The target is the hydrogenase maturation nickel metallochaperone HypA.

Target sequence: MHELTVVNNLLKFLQNFLKDKNIEKVIKINLRINPLSCLDEENLNFVFRSLAKENNLLKDAKISVKRGEDPLSREVIIENIEVEVRDGDQKD

Starting nanobody, numbered sequentially along the chain: QVKLQESGGGLVQPGGSLRLSCASSVPISSLKTIGWYRQAPGKQRELVAGIYDVNILRYADSVKGRFTISRDDAKNTVFLQMNSLTTEDTAVYYCNAELRRGGDTDDYWGQGTQVTVSS

The predicted pose of the binder on its target:
């Protein structure tokens, strides 16, 4: 399943990328996909929830997909990641 | 130096919506962080929502699902769309930014804009 490959790569990125941040949980992962991609948002979320269910940072996260306009772009780009912070992150 | 100017505050009824703007004197991409803090009477200033490392959107638990932070890089402006407001959202809302410098970060504050949610 192509969605499985994409989700596995996303999970690897998220684990390493978010490791040292003061994050309670990931809320939403906003992806932009190549206009020619056959990726499906519902299938991406199904696979993601199945693989992330034991990860407290990621188990409640949702994937949102928008189709980009550039047919030469990479198939999947992480546009942004929405996270919940612990206990009201205060300025030092 | 970074100058920050907030706008869009006001009086709104519960369940209503409001959109705050923060205009920056420098490009948003040049900032380590930019976002919104709020302070209600008698409370400490707390993070509401912020953009960190260009594309990490951070939200306080109390506002997730109701507030959305966004940016317009051409206008050097960050927005906070606030939906489903309750009286507990009443506060002065401040824009804050940090430059991408190593070591201690210099941070900058706007003057604040009052948001009042009242029946």
């Amino acid at each position: 399943m192509h969605e499985l490959t994409v989700v596995n790569n996303l999970l690897k990125f998220l684990q390493n990328f978010l490791k040292d941040k003061n994050i309670e949980k990931v809320i939403k992962i906003n992806l932009r996909i190549n206009p020619l991609s056959c990726l499906d948002e519902e299938n991406l979320n199904f696979v993601f929830r199945s693989l992330a269910k034991e990860n407290n940072l990621l188990k409640d996260a949702k994937i949102s997909v928008k189709r980009g306009e550039d047919p030469l772009s990479r198939e999947v780009i992480i546009e942004n990641i929405e996270v919940e912070v612990r206990d009201g992150d205060q300025k030092d | 130096q970074v100058k920050l100017q907030e706008s869009g505050g006001g009086l709104v009824q519960p369940g209503g919506s409001l959109r705050l703007s923060c205009a920056s004197s420098v490009p948003i991409s040049s900032l380590k962080t930019i976002g919104w803090y709020r302070q209600a009477p008698g409370k400490q200033r707390e993070l509401v929502a912020g953009i960190y490392d260009v594309n990490i959107l951070r939200y306080a638990d109390s506002v997730k699902g109701r507030f959305t932070i966004s940016r317009d890089d051409a206008k050097n402006t960050v927005f906070l769309q606030m939906n489903s407001l309750t009286t507990e959202d009443t506060a002065v809302y401040y824009c804050n930014a940090e430059l991408r410098r190593g070591g201690d970060t210099d941070d900058y504050w706007g003057q604040g804009t009052q948001v009042t949610v009242s029946s």

All structures and binding outcomes described here are computed predictions, not measurements.

The first variant changes binder asparagine 55 to valine and leucine 57 to phenylalanine, both in CDR2. Asn55 packs against target Asn80, Leu57 against Asn80 and Glu82, and both form backbone hydrogen bonds with that target strand. Together the mutations are predicted to impair binding, so the starting sequence remains the parent. Phe57 keeps the leucine's contacts, while Val55 exchanges target Asn80 for Phe17 and binder Ile56 loses its packing on target Ile81. Neither mutation can be blamed individually.

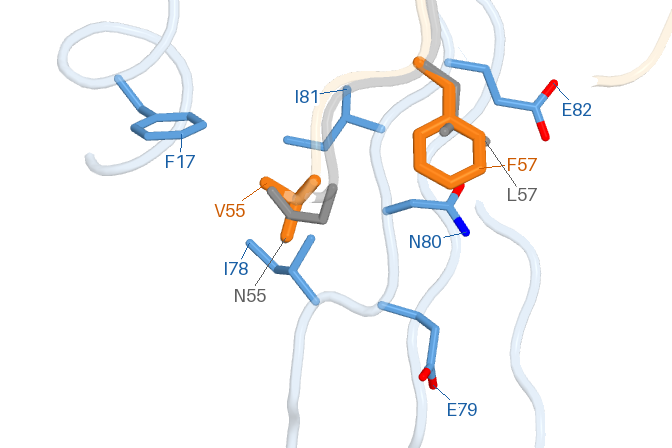
Asparagine 55 to valine and leucine 57 to phenylalanine near target Phe17, Asn80, Ile81 and Glu82, with old side chains gray, new ones orange and target residues blue. Here and below, any dashes link polar atoms that lie close in one sampled model; a bond that most other predictions lack is treated as absent in the text.

Binder isoleucine 56, which rests on target Phe17, Ile81 and Val83, is changed to leucine. The variant is expected to bind far more tightly and becomes the parent sequence. Leu56 touches the same hydrophobic residues, while binder Asp107 gains a salt bridge to target Lys91 and binder Asp53 loses one to Lys21. Leucine branches farther from the backbone and may fit this helix-strand surface better, though the contacts do not explain so large a gain.

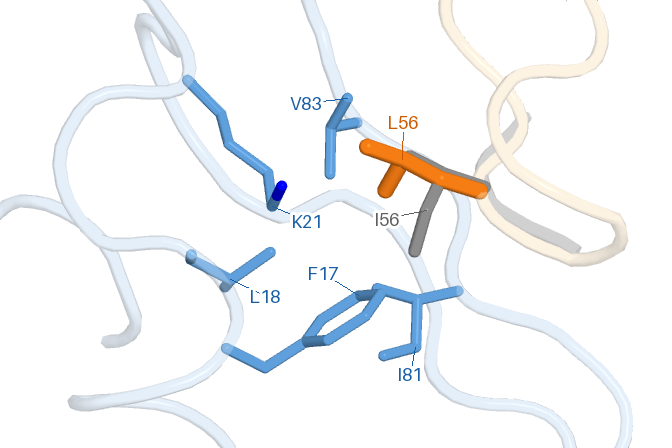
Isoleucine 56 to leucine beside target Phe17, Ile81 and Val83.

Binder asparagine 55, whose side chain meets only target Asn80, is next changed to isoleucine. Binding is expected to increase, and the mutation is carried forward. Ile55 keeps the backbone bond to target Ile81 and packs on Phe13, Phe17, Glu79 and Asn80; the salt bridge from binder Asp53 also returns. A nonpolar side chain that spans the helix's aromatic rings and the strand probably suits this site better than an amide.

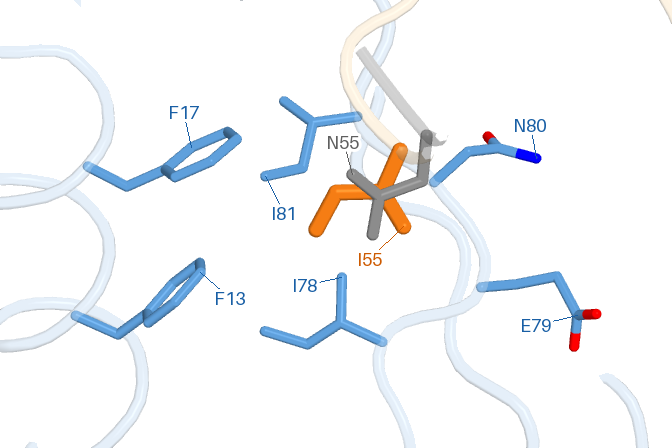
Asparagine 55 to isoleucine near target Phe13, Phe17, Glu79 and Asn80.

The next variant changes tyrosine 52 to leucine in CDR2 and arginine 100 to isoleucine in CDR3. Neither original residue contacts the target consistently. The pair is predicted to improve binding, and both join the parent sequence. Leu52 packs on target Lys21 and binder Leu56 now reaches target Leu18, while Ile100 makes no stable contact. Added nonpolar packing at the helix end may help, but the two contributions are not separated.

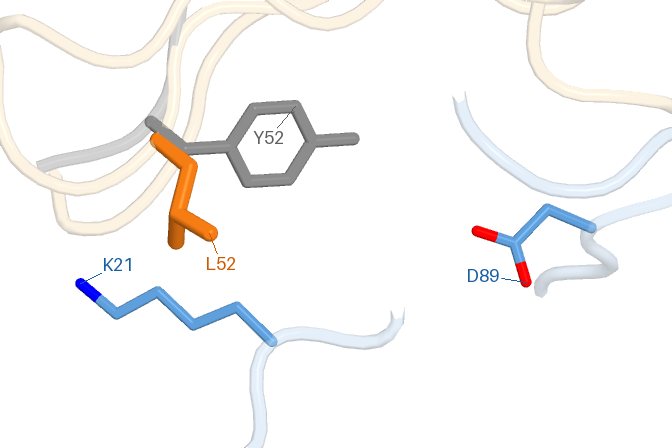
Tyrosine 52 to leucine, with target Lys21 and Asp89.

Binder isoleucine 55 is changed to threonine, and leucine 56 to alanine. In the current parent, Ile55 packs on target Phe17, and Leu56 on Phe17, Leu18, Ile23, Ile81 and Val83. This variant is probably far weaker in predicted binding and is set aside. Thr55 still meets Phe17 and the strand, but Ala56 retains only Phe17 and Val83, and binder Tyr59 loses its backbone bond to Val83. Stripping nonpolar bulk from the two positions likely leaves the hydrophobic patch underfilled.

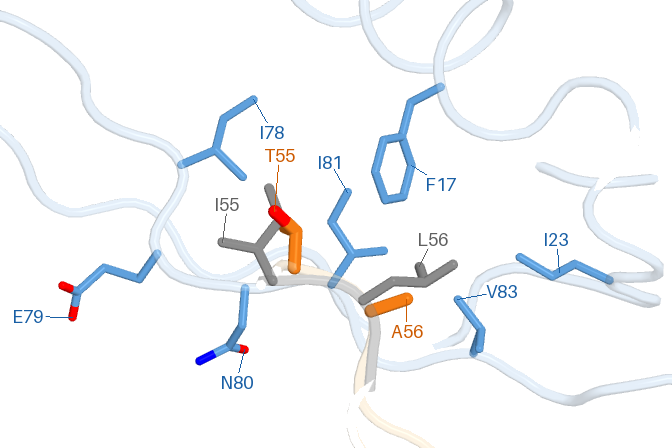
Isoleucine 55 to threonine and leucine 56 to alanine near target Phe17, Ile23, Ile81 and Val83.

Threonine 33 to serine in CDR1 is combined with aspartate 106 to tyrosine in CDR3, at binder positions with no persistent target contact. Binding is expected to rise relative to the parent sequence, and both mutations are kept. Neither new residue engages the target, although framework Glu46 now packs on target Gly88 and hydrogen-bonds to its backbone. Any benefit appears indirect and cannot be assigned to either mutation.

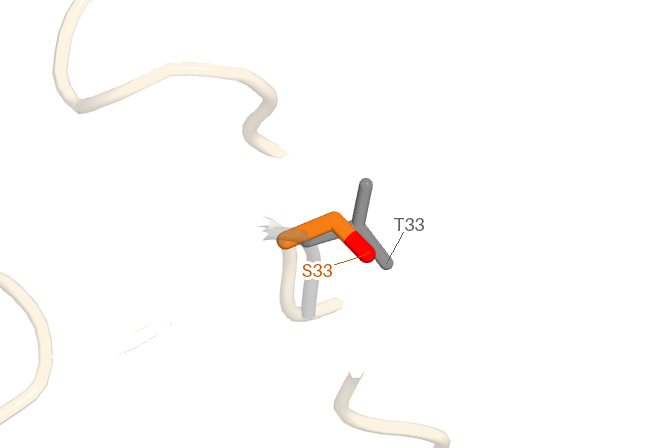
Threonine 33 to serine, with no target residue close enough to be drawn.

Binder leucine 56, on the hydrophobic patch, is changed to isoleucine, together with arginine 58 to proline. Arg58 packs on target Val83 and Val85. These mutations are predicted to impair binding severely and are not retained. The modelled complex is too uncertain for contacts to be assigned. Proline lacks an amide hydrogen and restricts the backbone, so it may distort the segment that pairs with the target strand.

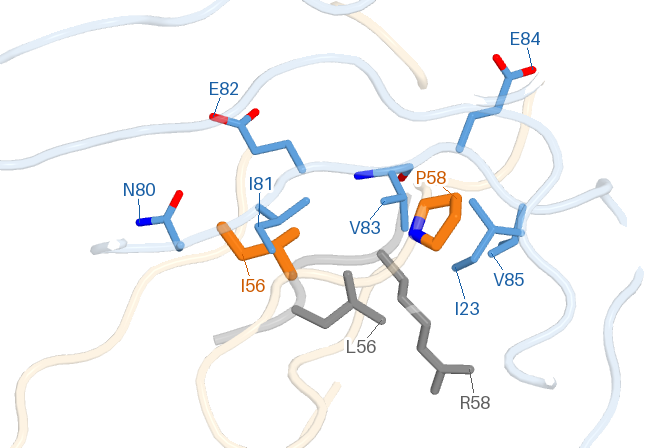
Leucine 56 to isoleucine and arginine 58 to proline, laid onto the parent's pose near target Ile81, Val83 and Val85.

Leucine 56 to isoleucine is then tested alone, replacing the binder side chain that touches target Phe17, Leu18, Ile23, Ile81 and Val83. Predicted binding is about the same as the parent's, and leucine stays. Ile56 gives up Ile23 and Ile81 but holds the others, and binder Leu47 gains target Val85. This implicates proline in the preceding loss. It also suggests that leucine's earlier advantage depends on the surrounding sequence, which has since changed.

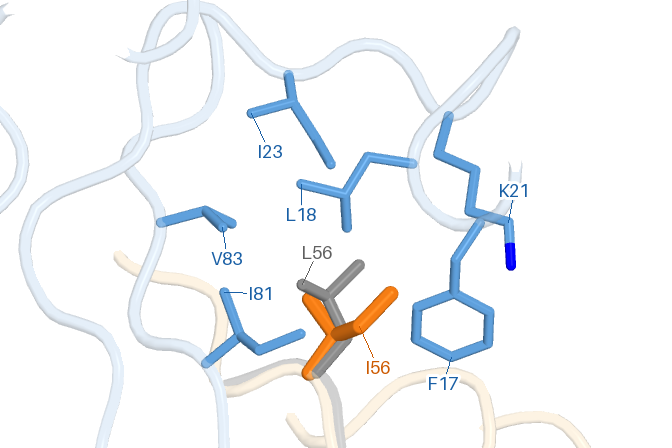
Leucine 56 to isoleucine among target Phe17, Leu18, Ile23, Ile81 and Val83.

Two binder positions are reverted, serine 33 to threonine and isoleucine 55 to asparagine. Ser33 has no regular target partner, whereas Ile55 here packs on target Phe17, Glu79 and Asn80. Binding is expected to fall sharply, and the parent sequence stands. Asn55 keeps only Asn80 and the backbone bond to Ile81, and binder Glu46 releases target Gly88. Lost packing on Phe17 fits the earlier comparison at position 55, although Thr33 may contribute.

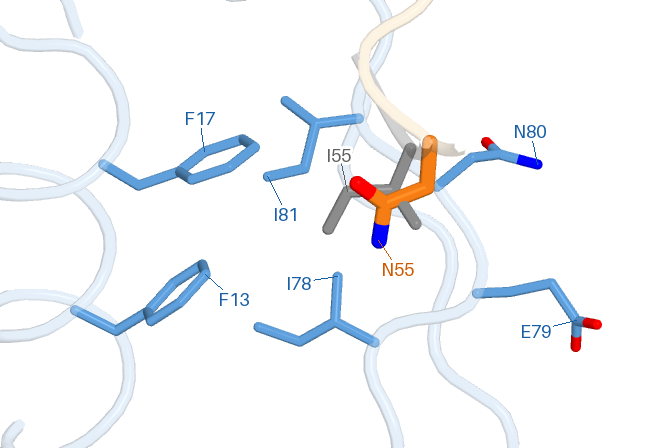
Isoleucine 55 to asparagine near target Phe17, Glu79, Asn80 and Ile81.

Threonine 105, a CDR3 residue without lasting target contact, is changed to leucine. The mutation has no clear effect on predicted binding and is not adopted. Leu105 likewise stays off the target, though binder Asn96 gains a hydrogen bond to target Lys91. A hydrophobic side chain presumably adds little where it has no partner.

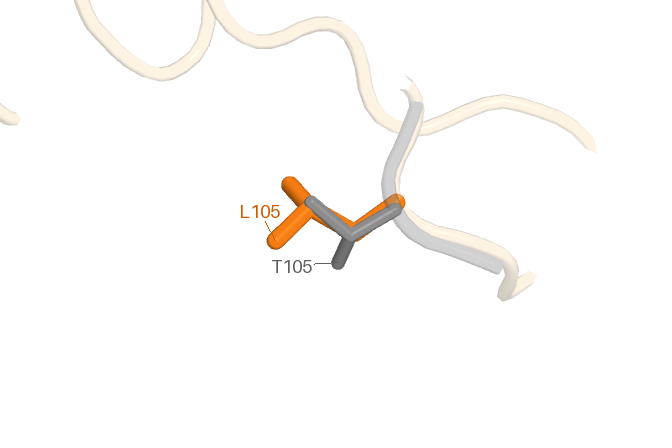
Threonine 105 to leucine, with no target residue within drawing range.

Binder isoleucine 55, lying across target Phe17, Glu79 and Asn80, is changed to leucine. The modelled binding is probably looser, so isoleucine is retained. Leu55 touches target Phe13 and Phe17 but leaves Glu79 and Asn80, and framework contacts with target Val85 and Gly88 are lost. Because the two side chains are isomers, shape seems to matter here as well as hydrophobicity.

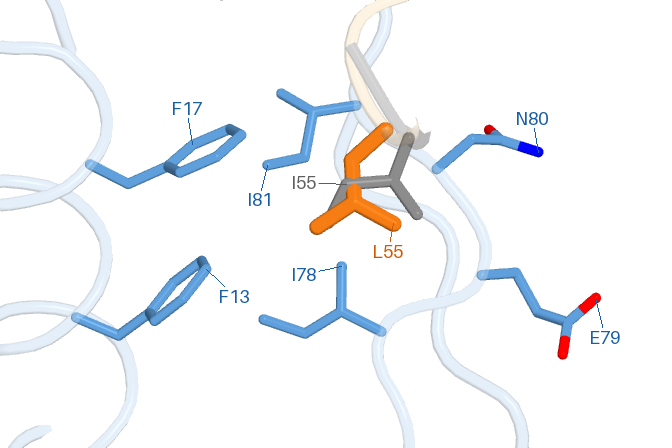
Isoleucine 55 to leucine near target Phe13, Phe17, Glu79 and Asn80.

In CDR2, tyrosine 59 is changed to asparagine. Tyr59 packs on target Glu82 and forms backbone hydrogen bonds with Val83 and Val85. Binding is expected to drop far below that of the parent, which is kept. No reliable binding geometry emerges. Asparagine could in principle make the same backbone bonds, but it is smaller and less inclined to form a strand, so the ring may be supporting the pairing.

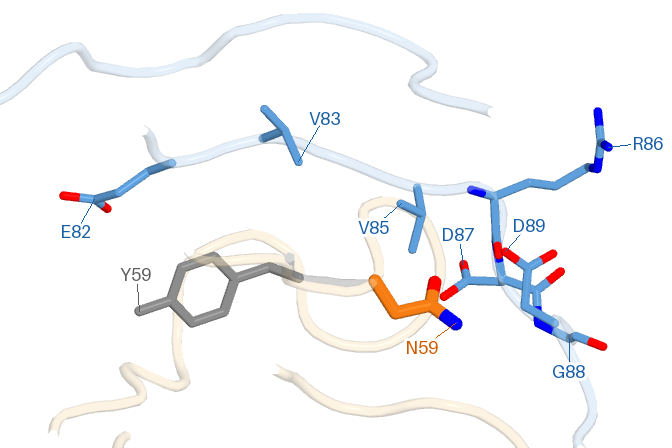
Tyrosine 59 to asparagine, laid onto the parent's pose beside target Glu82, Val83 and Val85.

Another variant changes binder isoleucine 55, with its contacts to target Phe17, Glu79 and Asn80, to tyrosine. This mutation is predicted to weaken binding and is dropped. Tyr55 keeps Phe17 and the backbone bond to Ile81 but loses the packing along the strand, while binder Leu56 shifts from target Leu18 to Lys21. The ring may be too bulky to lie against helix and strand at once.

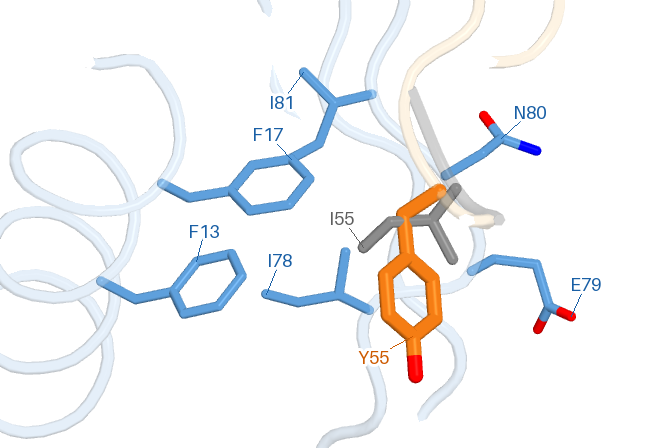
Isoleucine 55 to tyrosine near target Phe13, Phe17, Glu79 and Asn80.

Binder tyrosine 59, which lies on target Glu82 and pairs with the Val83 and Val85 backbone, is changed to phenylalanine. Predicted binding is likely weaker than the parent's, and tyrosine stays. Phe59 preserves all these contacts, although binder Ile55 loses target Glu79 and binder Glu46 loses its hydrogen bond to Gly88. The milder loss than with asparagine supports a role for the ring, but no direct contact explains the preference for the hydroxyl.

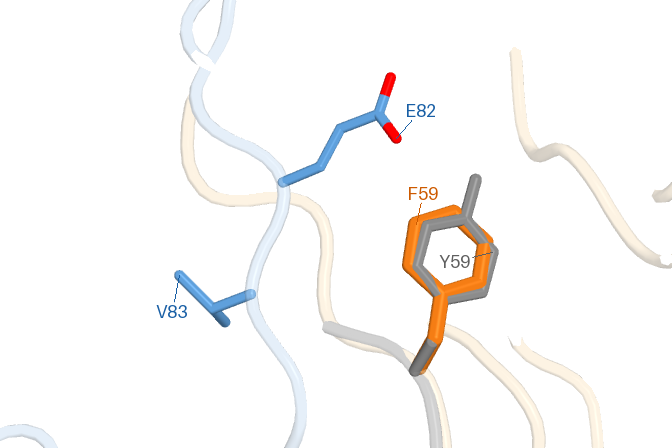
Tyrosine 59 to phenylalanine beside target Glu82 and Val83.

Isoleucine 55 to asparagine is combined with leucine 56 to isoleucine. Both original binder residues touch target Phe17, with Ile55 extending to Glu79 and Asn80, and Leu56 to Leu18, Ile23, Ile81 and Val83. Binding is expected to decrease, and the parent sequence is unchanged. Asn55 loses Phe17 and Glu79, while Ile56 trades Ile23 and Ile81 for Lys21. Since the position 56 mutation alone is roughly neutral in this parent, asparagine is the likelier cause.

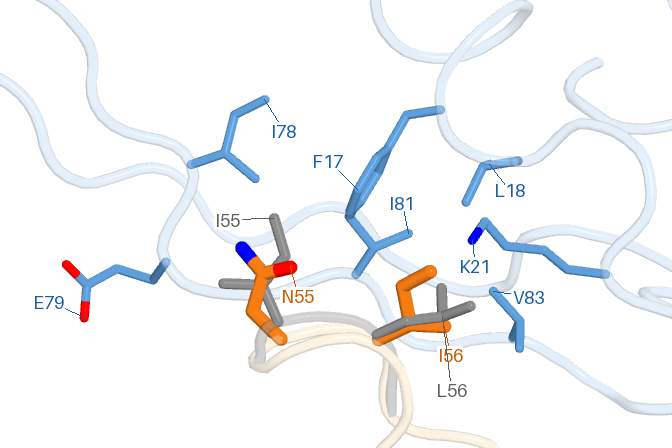
Isoleucine 55 to asparagine and leucine 56 to isoleucine near target Phe17, Leu18, Ile81 and Val83.

Binder arginine 58, which packs on target Val83 and Val85, is changed to lysine. The substitution is predicted to impair binding and is not carried forward. Lys58 keeps both contacts and even adds a salt bridge to target Asp89, so the contacts do not account for the result. Arginine's broader, flatter end group may cover the valines better.

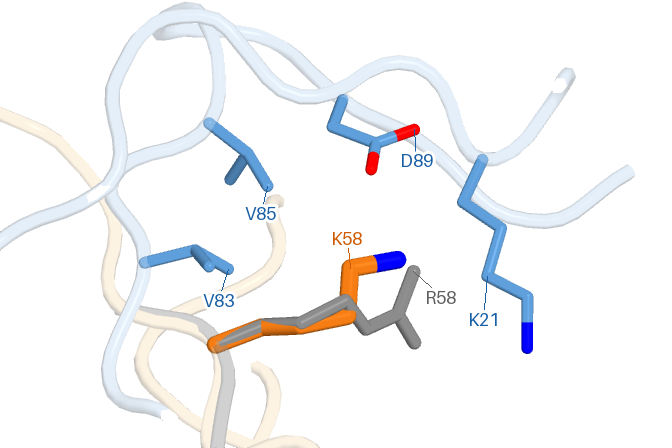
Arginine 58 to lysine near target Val83, Val85 and Asp89.

Aspartate 53 in CDR2, which packs on target Phe17 and forms a salt bridge with Lys21, is changed to valine. The variant is expected to bind much more loosely and is rejected. Val53 keeps Phe17 but cannot pair with the lysine, and binder Glu46 and Leu47 lose contacts with target Gly88 and Asp89. Removing the complementary charge is a plausible cause, though perhaps not the only one, since an earlier variant improves while losing this bridge.

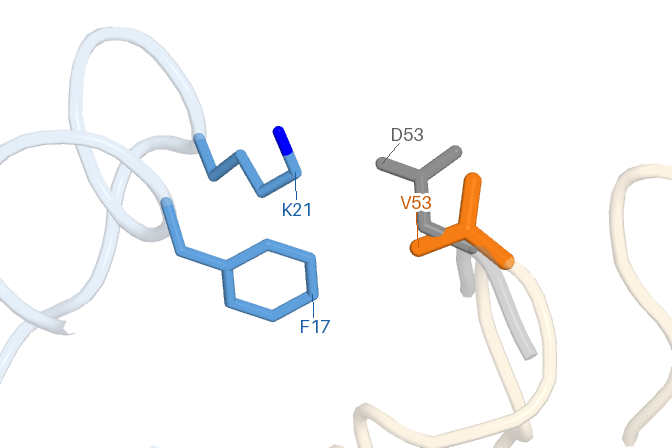
Aspartate 53 to valine beside target Phe17 and Lys21.

Binder leucine 56 is changed to glutamine, and leucine 57 to isoleucine. Leu56 fills the patch around target Phe17, while Leu57 packs on Asn80 and Glu82 and bonds to the Ile81 and Val83 backbone. Binding is expected to decrease greatly, and neither mutation is kept. The model gives no dependable placement of the binder. A polar amide on the hydrophobic patch is probably unfavorable, but an effect of Ile57 cannot be excluded.

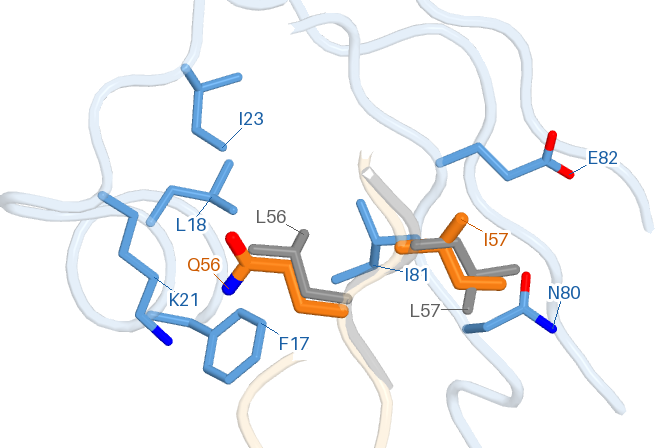
Leucine 56 to glutamine and leucine 57 to isoleucine, laid onto the parent's pose near target Phe17, Asn80, Ile81 and Glu82.

The best design overall carries threonine 33 to serine, tyrosine 52 to leucine, asparagine 55 to isoleucine, isoleucine 56 to leucine, arginine 100 to isoleucine and aspartate 106 to tyrosine. It is predicted to bind far better than the starting nanobody, with a confidently modelled interface.

Final sequence: QVKLQESGGGLVQPGGSLRLSCASSVPISSLKSIGWYRQAPGKQRELVAGILDVILLRYADSVKGRFTISRDDAKNTVFLQMNSLTTEDTAVYYCNAELIRGGDTYDYWGQGTQVTVSS

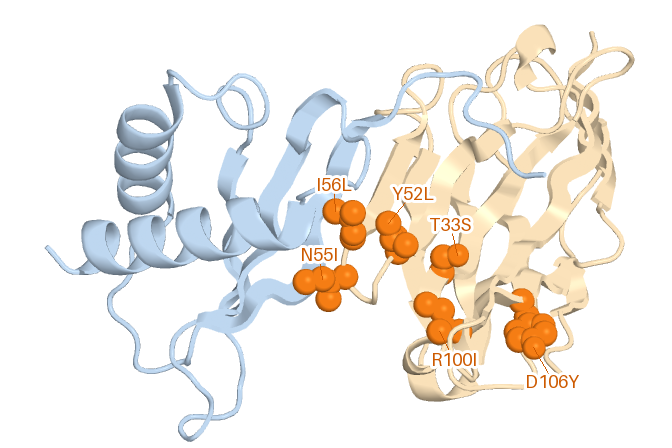
The whole final complex, with the target pale blue, the binder pale orange and side chains that differ from the start as orange spheres.

The predictions favor a binder whose CDR2 pairs, backbone to backbone, with target Ile81, Val83 and Val85 through positions 55, 57 and 59, while covering the hydrophobic patch between that strand and the helix bearing Phe17. Binder position 55 does best with isoleucine, ahead of asparagine, leucine and tyrosine. Position 56 suits a large aliphatic residue, either leucine or, in the improved background, isoleucine. The favored neighbors are aspartate at 53 opposite target Lys21, arginine at 58 over the target's valines and tyrosine at 59 against Glu82. Leucine stays at 57, where alternatives are tested only in combination.

Beyond CDR2, the modelled interface includes binder Lys64 paired with target Glu84, framework contacts along target Asp87 to Gln90, and binder Tyr37, Glu98, Asp107 and Trp109 around target Lys91, none of them probed by mutation. The predictions argue against small or polar residues at binder positions 55 and 56, proline in the pairing strand, loss of the ring at 59 and replacement of Asp53 with valine. Even conservative mutations at 55, 58 and 59 lower predicted binding, so matching a side chain's general character is not enough at these positions.